Engineer: Let's take the two chains first. The target is the osmotically inducible protein OsmC from an unclassified Candidatus Omnitrophota.
Target sequence: MALEVEIRYLEGEKFEIKSLKSGAKAYIDIRREEGYIPSTPNSSELFLASIGGCVMYYAKLYLVNAGIKFDKLKVRVSGEWTKQPVLMIKDIKVKISTDAELRDRKQAFLRFVHNCPVHNTIINTKEIKIEMEE
The binder is a three-helix minibinder.
Starting binder sequence: QDFDDLSEEELKEMIRQMSAQMEDAIAELEKMLEETENEEEKAILEDYIRMLKNFKKKAEKIINEGDEEEIMMLINQMQALLEGVMEEIEKLNQ

Predicted complex (target, then binder):
């Protein structure tokens, strides 16, 4: 079973994302100019967004299926650029904000959310293979 | 167990077995709910019972209509829920 996306160069600093299963599209804009406001996130921001989206899905899944009402559910993902040992994002933090009444259920909630597959992928992946397509 | 070695029908059978485990867990949690007087414990037990029932309904839909990715996602979610339930039962039996 495979997940597959295609990234296609469009122009300048803009790329198209396409889900090969559904055909759904999104965009990447890496342009960095003084005064320019991009209409879509850059690739590093999309990396953080994939983590936040997965956490959001599991958080929502817990609350809805437990019948816990909420009006607000937000997930904030942050990280810090570092050059040690290489240029990378370190200290990734995920913070969940909600008006849901969790009471003594906070730890059970967080434990459930930690099972999200994107989190698991990041902490268990040992290498990413990059090859030329023939 | 390594999911890469399992056929789609074997994965669906795992879901059926976990659904049966959820039915047994619901019965045990309902018994514990009748016996506890602590309101915070009651709320946690009620949440788990509700989650288990909702996941059993989701399992029926995904076995019939889901693709392989949906099946794998459901297995992960059901395992996470059962783990939490087992910890709660163990804690209350101490």
């Amino acid at each position: 079973m495979a997940l597959e996306v295609e990234i296609r160069y469009l122009e300048g600093e803009k790329f198209e994302i396409k889900s090969l299963k559904s055909g759904a599209k999104a965009y990447i804009d890496i342009r960095r100019e003084e005064g320019y406001i991009p209409s879509t996130p850059n690739s590093s921001e999309l990396f953080l967004a994939s983590i936040g989206g997965c956490v959001m899905y599991y958080a929502k899944l817990y609350l809805v299926n437990a019948g816990i009402k909420f009006d607000k559910l937000k997930v904030r993902v942050s990280g810090e650029w570092t050059k040690q040992p290489v240029l990378m994002i370190k200290d990734i933090k995920v913070k969940i904000s909600t008006d849901a009444e969790l009471r003594d259920r906070k730890q059970a909630f967080l434990r459930f959310v930690h099972n999200c597959p994107v989190h698991n992928t990041i902490i268990n992946t040992k290498e990413i293979k990059i090859e030329m397509e023939e | 167990q390594d999911f890469d070695d399992l056929s789609e029908e074997e994965l669906k059978e795992m879901i059926r077995q976990m659904s049966a485990q959820m039915e047994d867990a619901i019965a045990e949690l309902e018994k514990m709910l009748e016996e506890t007087e602590n309101e915070e414990e009651k709320a946690i037990l009620e949440d788990y019972i509700r989650m288990l029932k909702n996941f059993k309904k989701k399992a029926e839909k995904i076995i019939n209509e889901g693709d392989e990715e949906e099946i794998m996602m459901l297995i992960n979610q059901m395992q996470a829920l059962l783990e939490g339930v087992m910890e709660e039962i163990e804690k209350l039996n101490q």
Where on the target does it sit?

Analyst: On a surface built mostly from two helical stretches of the target. One offers Tyr57, Tyr58, Leu61, Tyr62, Asn65 and Ala66; the other offers Arg105, Ala108, Arg111, Phe112 and Asn115. Loop residues Met1, Lys21 and Asp104 lie at the edges. So the site mixes greasy and aromatic patches with positive charge. In the starting model, the binder's helix 2 supplies Asp47, which forms a salt bridge with target Arg105, and Arg50 and Asn54, whose side chains hydrogen-bond to the target backbone at Ala66 and Asn65. Helix 3 supplies Gln77 against Tyr58 and Leu61, and Ala80 against Phe112 and Asn115. None of this, structures or effects, has been measured in a laboratory; it is all computed.

Engineer: The first mutant carries two substitutions in the binder's helix 3, G84N and K91Y. How does it compare with the starting design?

Analyst: The pair is predicted to improve binding plainly, so this mutant becomes the running best. Gly84 and Lys91 have no steady contact with the target, whereas Asn84 rests against Phe112 and Tyr91 against Arg111. The whole pose also shifts: Ile44 now meets Ala108, and Asp47 gains a hydrogen bond to Tyr62, while the salt bridge between binder Asp67 and target Lys21 is lost. A fair inference is that two side chains with more reach fill space left empty before, but this mutant alone can't divide the credit between them.

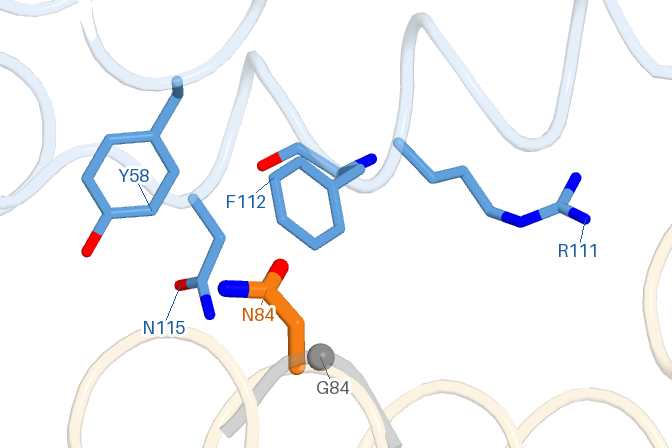
Close-up of G84N on the binder, with the old side chain in gray, the new one in orange and target residues Tyr58, Arg111, Phe112 and Asn115 in blue; the old binder is laid onto the new pose. Here and below, any dashes link polar atoms that lie close in one sampled model; the text follows the consensus of the predictions, so the two can differ.

Engineer: Now position 91 by itself, on the running best: Y91H.

Analyst: It comes out behind in the prediction, and the running best stays as it is. Tyr91 lies against target Arg111; His91 has no steady contact. The pose moves again, and Asp47 loses its contacts with Tyr62 while Ile44 loses Ala108. The Asp67 salt bridge to Lys21 returns, without making up the difference. Histidine is also aromatic, but it is smaller, which may be why it doesn't hold on to the arginine.

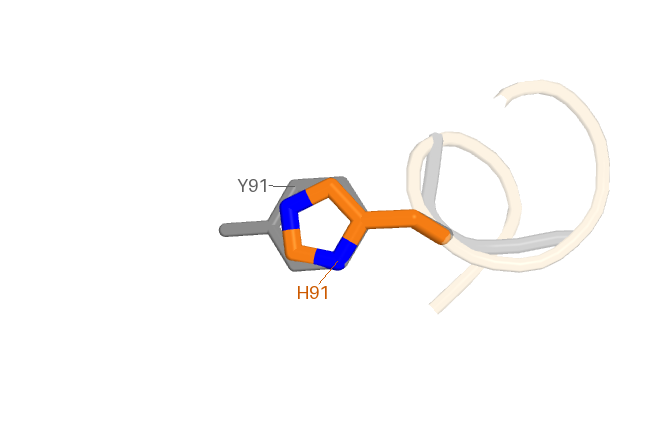
Close-up of Y91H, with the old binder laid onto the new pose; no target residue is close enough to be drawn.

Engineer: In helix 2, what does D47K do?

Analyst: It is predicted to impair binding severely, so it is not kept. In the running best, Asp47 forms a salt bridge with target Arg105, hydrogen-bonds to Tyr62 and also touches Ala66. With Lys47 the model no longer settles on a trustworthy placement, so there are no new contacts to read. The likely reason is charge: lysine puts a positive group where the target already has one.

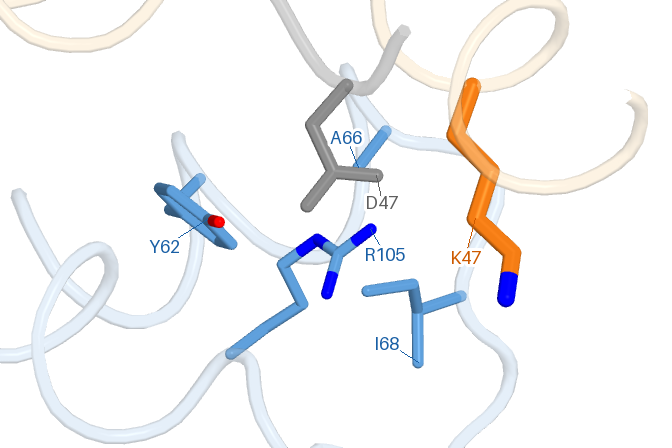
Close-up of D47K, with target residues Tyr62, Ala66, Ile68 and Arg105.

Engineer: Staying in helix 2, the next substitution is F55I.

Analyst: This one is expected to help, by a plain margin, and it is carried forward into the running best. The direct contacts wouldn't suggest it. Phe55 lies against target Leu61 and Asn65, while Ile55 only grazes Asn65, and binder Lys58 loses a hydrogen bond to Asn65. In exchange, Leu81 on helix 3 now reaches both Leu61 and Phe112. Perhaps the smaller side chain makes room for Leu81 to meet the greasy patch, though that is an inference.

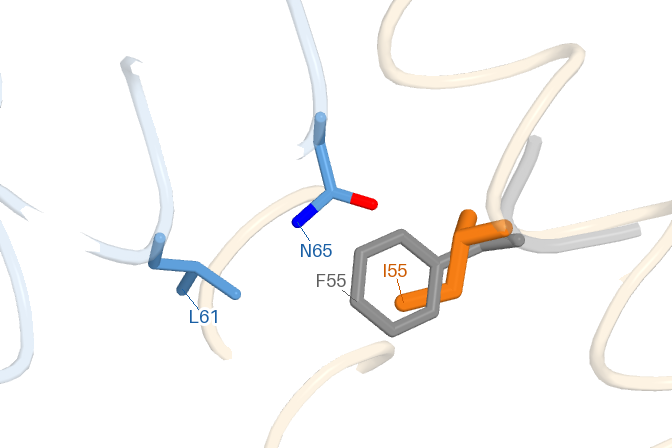
Close-up of F55I, with target residues Leu61 and Asn65.

Engineer: Then two changes together in helix 2: Y48R and R50K.

Analyst: Together they are predicted to hurt binding badly, and the running best stands. Beforehand, Tyr48 lies against target Phe112, and the side chain of Arg50 hydrogen-bonds to the backbone of Ala66, despite sitting near the like-charged Arg105. The mutant's placement is too uncertain to show what replaces those contacts. Trading an aromatic ring for a charge beside Phe112 looks unfavorable, but the two substitutions are never separated, so neither can be blamed alone.

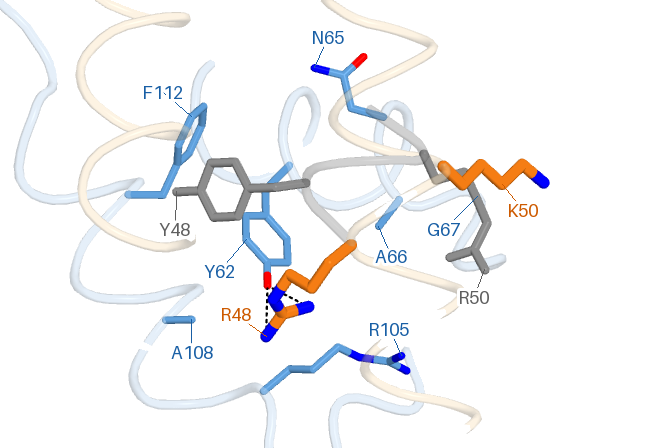
Close-up of R50K and Y48R, with target residues including Ala66, Arg105 and Phe112.

Engineer: Back to position 91 in helix 3, with Y91K. That restores the starting residue there.

Analyst: It falls far behind in the prediction and is dropped. Lys91 finds no steady contact, so the one between Tyr91 and target Arg111 disappears. The pose shifts too: Asp4 loses its salt bridge to Lys21, Ile44 loses Ala108, and Asp47 loses its hydrogen bond to Tyr62, although Asp67 picks up Lys21. Lysine shares arginine's positive charge, which probably makes it a poor neighbor. Because this undoes only K91Y, it also shows that the running best depends heavily on Tyr91 in the model. What Asn84 adds remains unknown.

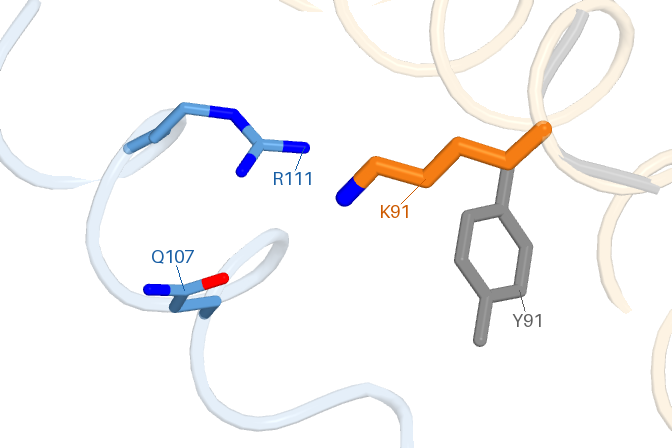
Close-up of Y91K, with target residues Gln107 and Arg111; the old binder is laid onto the new pose.

Engineer: What about E83Y, also in helix 3?

Analyst: It makes essentially no difference to predicted binding, so the running best is unchanged. Glu83 has no steady contact with the target. Tyr83 reaches Asn115, and neighboring Asn84 touches that residue as well. These extra contacts bring no predicted gain, and nothing in them explains why.

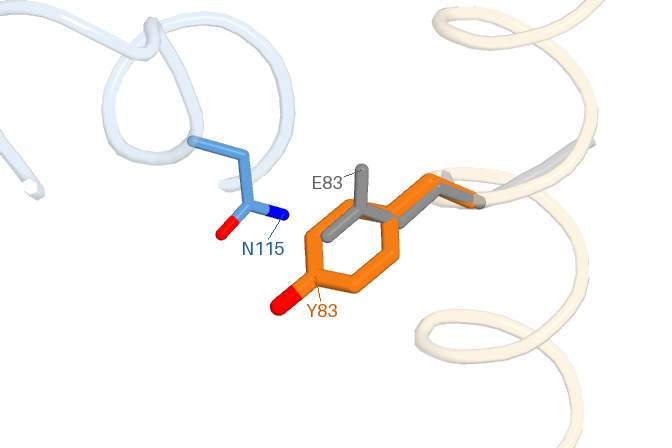
Close-up of E83Y, with target residue Asn115.

Engineer: And F3W, in the loop near the start of the binder?

Analyst: The prediction is level with the running best, which stays. Phe3 makes only marginal contact with target Met1, and Trp3 does no more. Tyr91 gains a hydrogen bond to Arg111 in this model, yet the overall result doesn't move. One bulky aromatic replaces another at the margin, so a small effect is unsurprising.

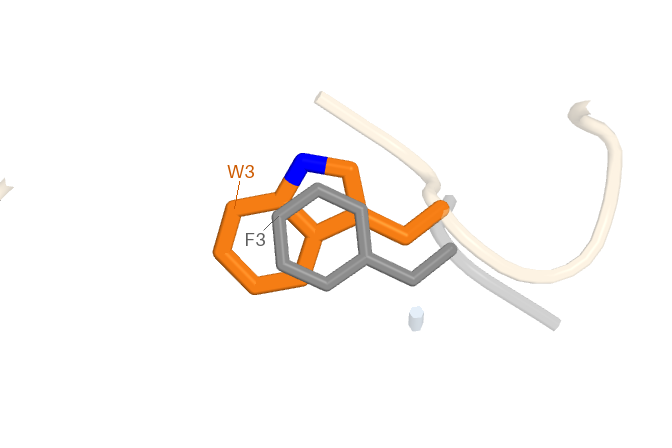
Close-up of F3W; no target residue is close enough to be drawn.

Engineer: In helix 2, the next mutant has A43F.

Analyst: It is predicted to impair binding, and it is set aside. Ala43 touches target Arg105. Phe43 covers more, reaching Arg103, Asp104 and Arg105, but Asp47 loses its contact with Tyr62 and Arg50 loses Ala66. The larger ring may crowd the helix away from those better-placed partners. More contact at one position can cost contact at others.

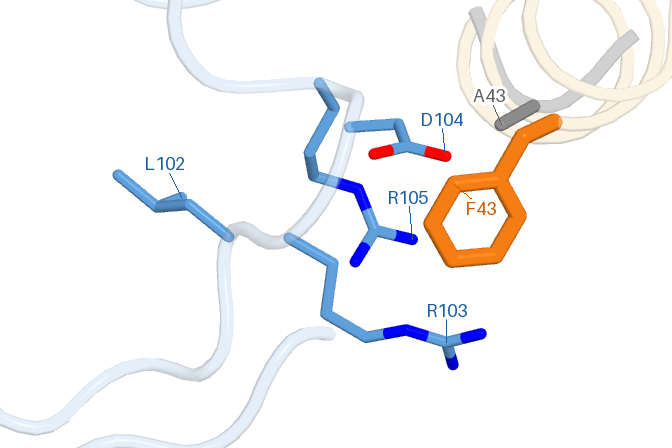
Close-up of A43F, with target residues Leu102, Arg103, Asp104 and Arg105.

Engineer: On helix 3, M73E swaps a greasy side chain for a charged one. Where does that land?

Analyst: It comes out clearly ahead in the prediction and becomes the running best. Met73 has no steady contact with the target at this stage, whereas Glu73 both hydrogen-bonds to target Tyr57 and lies against it. A tyrosine offers a polar hydroxyl as well as a ring, so a polar partner plausibly suits it better than methionine does.

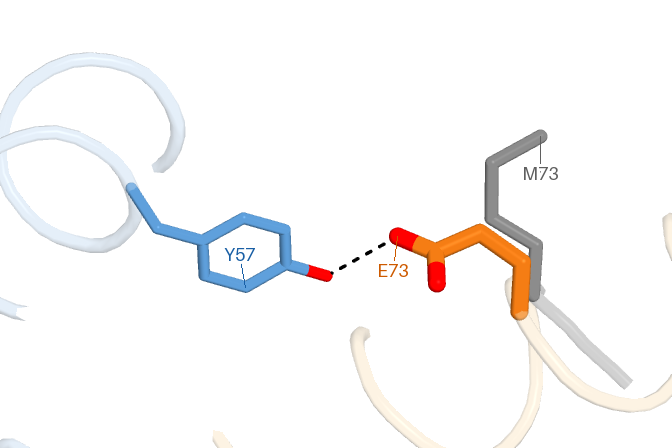
Close-up of M73E, with target residue Tyr57.

Engineer: Position 47 comes up again in helix 2, this time with a second change: D47H plus N54E.

Analyst: The double mutant is expected to hurt binding greatly, and the running best holds. Asp47 has its salt bridge to target Arg105 and its hydrogen bond to Tyr62, and Asn54 uses its side chain to hydrogen-bond to the backbone of Asn65. The new placement is not reliable enough to say what His47 or Glu54 does. Losing the negative charge opposite Arg105 is a probable part of the damage, in line with D47K, but the share due to N54E can't be separated.

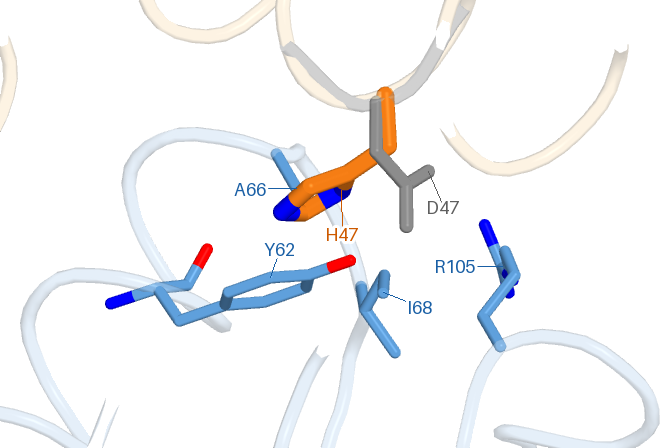
Close-up of D47H, with target residues Tyr62, Ala66, Ile68 and Arg105; the mutant is laid onto the earlier design's pose.

Engineer: What happens with A80I in helix 3?

Analyst: Nothing much: predicted binding is about equal, and the substitution is not adopted. Ala80 touches target Tyr58, and the larger Ile80 touches Tyr58 and Leu61. Meanwhile Glu73 gives up its contact with the Tyr57 side chain. The gain and the loss may roughly cancel.

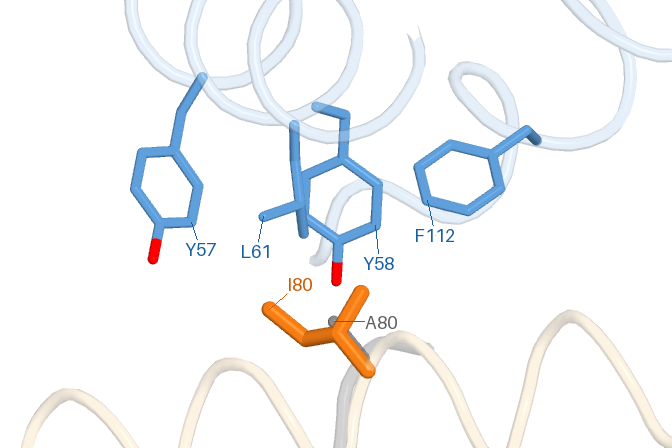
Close-up of A80I, with target residues Tyr57, Tyr58, Leu61 and Phe112.

Engineer: Further along helix 3, there is I89M.

Analyst: The prediction barely stirs, so the running best remains. Neither Ile89 nor Met89 has a steady contact with the target, and both are greasy side chains of similar size. A neutral result fits.

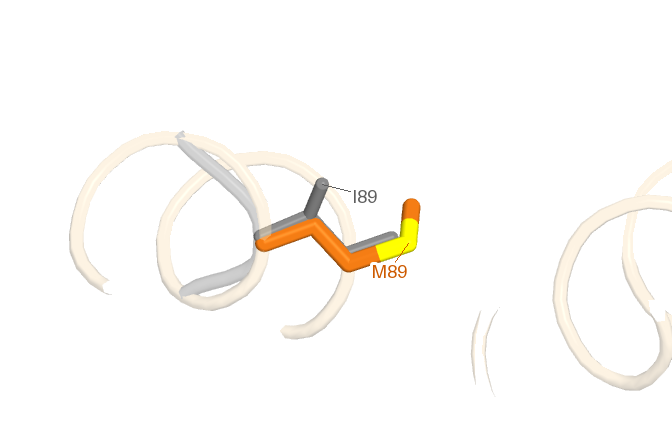
Close-up of I89M; no target residue is close enough to be drawn.

Engineer: And Q77R, in the middle of helix 3?

Analyst: That is predicted to impair binding by a wide margin, and it is rejected. Arg77 still touches target Leu61, just as Gln77 does. The losses lie elsewhere: Ala43 leaves Arg105, Asp47 leaves Tyr62, and Glu73 no longer hydrogen-bonds to Tyr57. A longer, charged side chain beside a greasy leucine may disturb the fit, but the contacts only partly account for so large a drop.

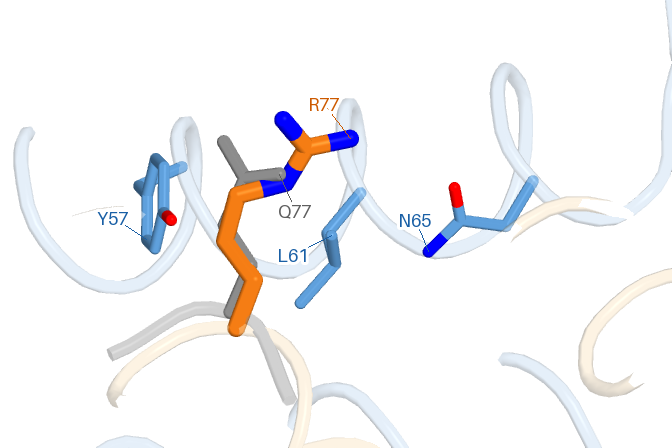
Close-up of Q77R, with target residues Tyr57, Leu61 and Asn65.

Engineer: Helix 2 again, with E39P.

Analyst: It ranks level with the running best, which is kept. Glu39 makes no steady contact, and Pro39 only brushes target Asp104. Proline often disrupts helices, but no penalty is predicted here. The position seems to matter little to the modelled interface.

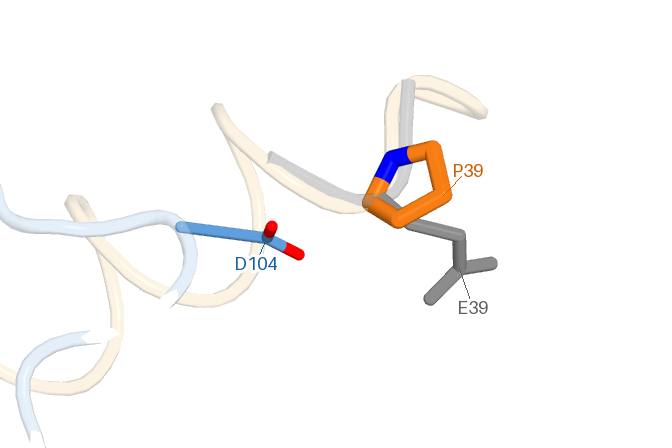
Close-up of E39P, with target residue Asp104.

Engineer: How does Y91Q fare at the helix 3 position we've already visited?

Analyst: It comes out behind in the prediction, so Tyr91 stays. This case is instructive, because Gln91 keeps contact with target Arg111 and even adds a hydrogen bond to it. Binder Glu40 does lose its contact with Asp104. The comparison suggests that the broad aromatic ring is worth more against the arginine than a smaller polar group, even one that bonds.

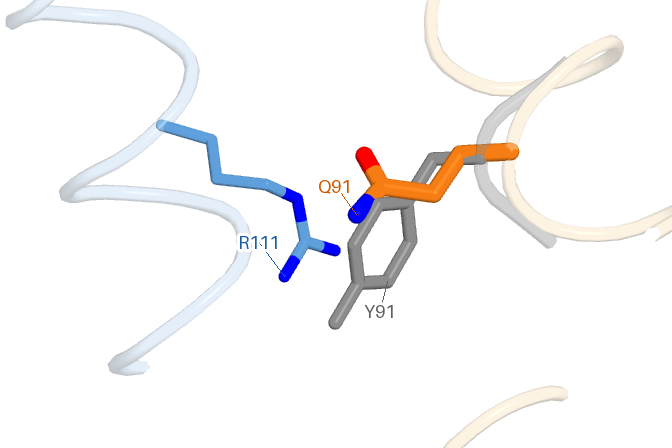
Close-up of Y91Q, with target residue Arg111.

Engineer: Then E87M, one turn earlier on the same helix.

Analyst: No real change is predicted, and the running best is retained. Glu87 hydrogen-bonds to target Asn115; Met87 loses that bond but rests against the same residue. Gln1 of the binder also comes to touch Met1 of the target. A greasy contact seems able to stand in for the polar one here.

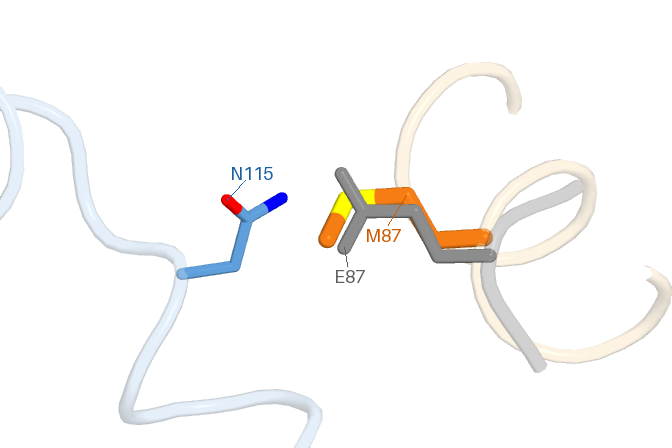
Close-up of E87M, with target residue Asn115.

Engineer: And F3V, back in the loop?

Analyst: Again the prediction is about even, and the substitution is not taken up. Phe3 now rests against target Met1, while the smaller Val3 just grazes it. Tyr91 gains a hydrogen bond to Arg111, as it does with F3W. Neither enlarging nor shrinking this side chain shifts the outcome, so the contact with Met1 appears to carry little weight.

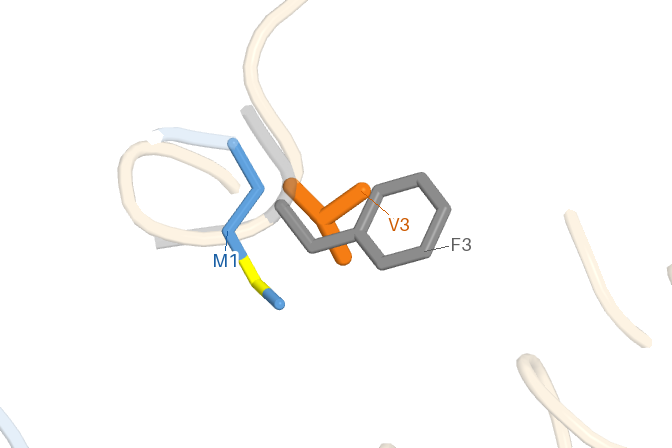
Close-up of F3V, with target residue Met1.

Engineer: Which design stands as the overall best, then?

Analyst: The one carrying G84N, K91Y, F55I and M73E. It is predicted to bind far better than the starting design, and its modelled interface is a confident one.
Final binder sequence: QDFDDLSEEELKEMIRQMSAQMEDAIAELEKMLEETENEEEKAILEDYIRMLKNIKKKAEKIINEGDEEEIMELINQMQALLENVMEEIEYLNQ

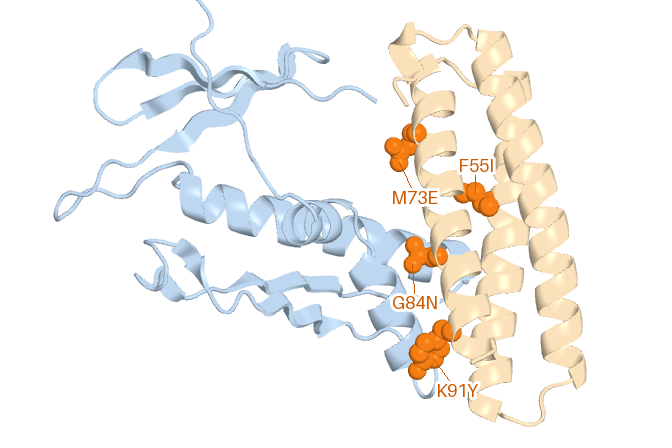
The whole final complex, with the target in pale blue, the binder in pale orange and the side chains that differ from the start as orange spheres.

Engineer: What does this target want from a binder?

Analyst: The predictions favor matching each patch with its own chemistry. Opposite target Arg105, they favor a negative side chain at binder position 47: aspartate also reaches Tyr62, lysine is far worse, and histidine fails too, though only alongside N54E. Opposite Arg111, they favor tyrosine at 91 over histidine, glutamine and especially lysine. In the final model, Glu88 also forms a salt bridge with Arg111, and Asp4 does so with Lys21.

Next to Tyr57, glutamate at 73 is favored over methionine. Around Leu61 and Phe112, the model favors greasy contact from Leu81, with isoleucine rather than phenylalanine at 55. Position 77 is better with uncharged glutamine than with arginine. Position 43 is better small, while 80 tolerates either alanine or isoleucine.

Some points stay open. Tyr48 and Arg50 are worth keeping as a pair, since changing both is very costly in the prediction, but their separate roles are unknown. Asn54 makes a sensible backbone contact, yet it is only tested together with position 47. Asn84 arrives with Tyr91 and is never tested alone.

The substitutions tried at 3, 39, 83, 87 and 89 leave the prediction about where it was, so those positions look like poor places to seek large gains. The main things to avoid are positive charge facing Arg105 or Arg111, and bulk at 43 that costs helix 2 its other contacts. It also pays not to count contacts alone: F55I loses some and is predicted to help, while A43F gains some and is predicted to hurt.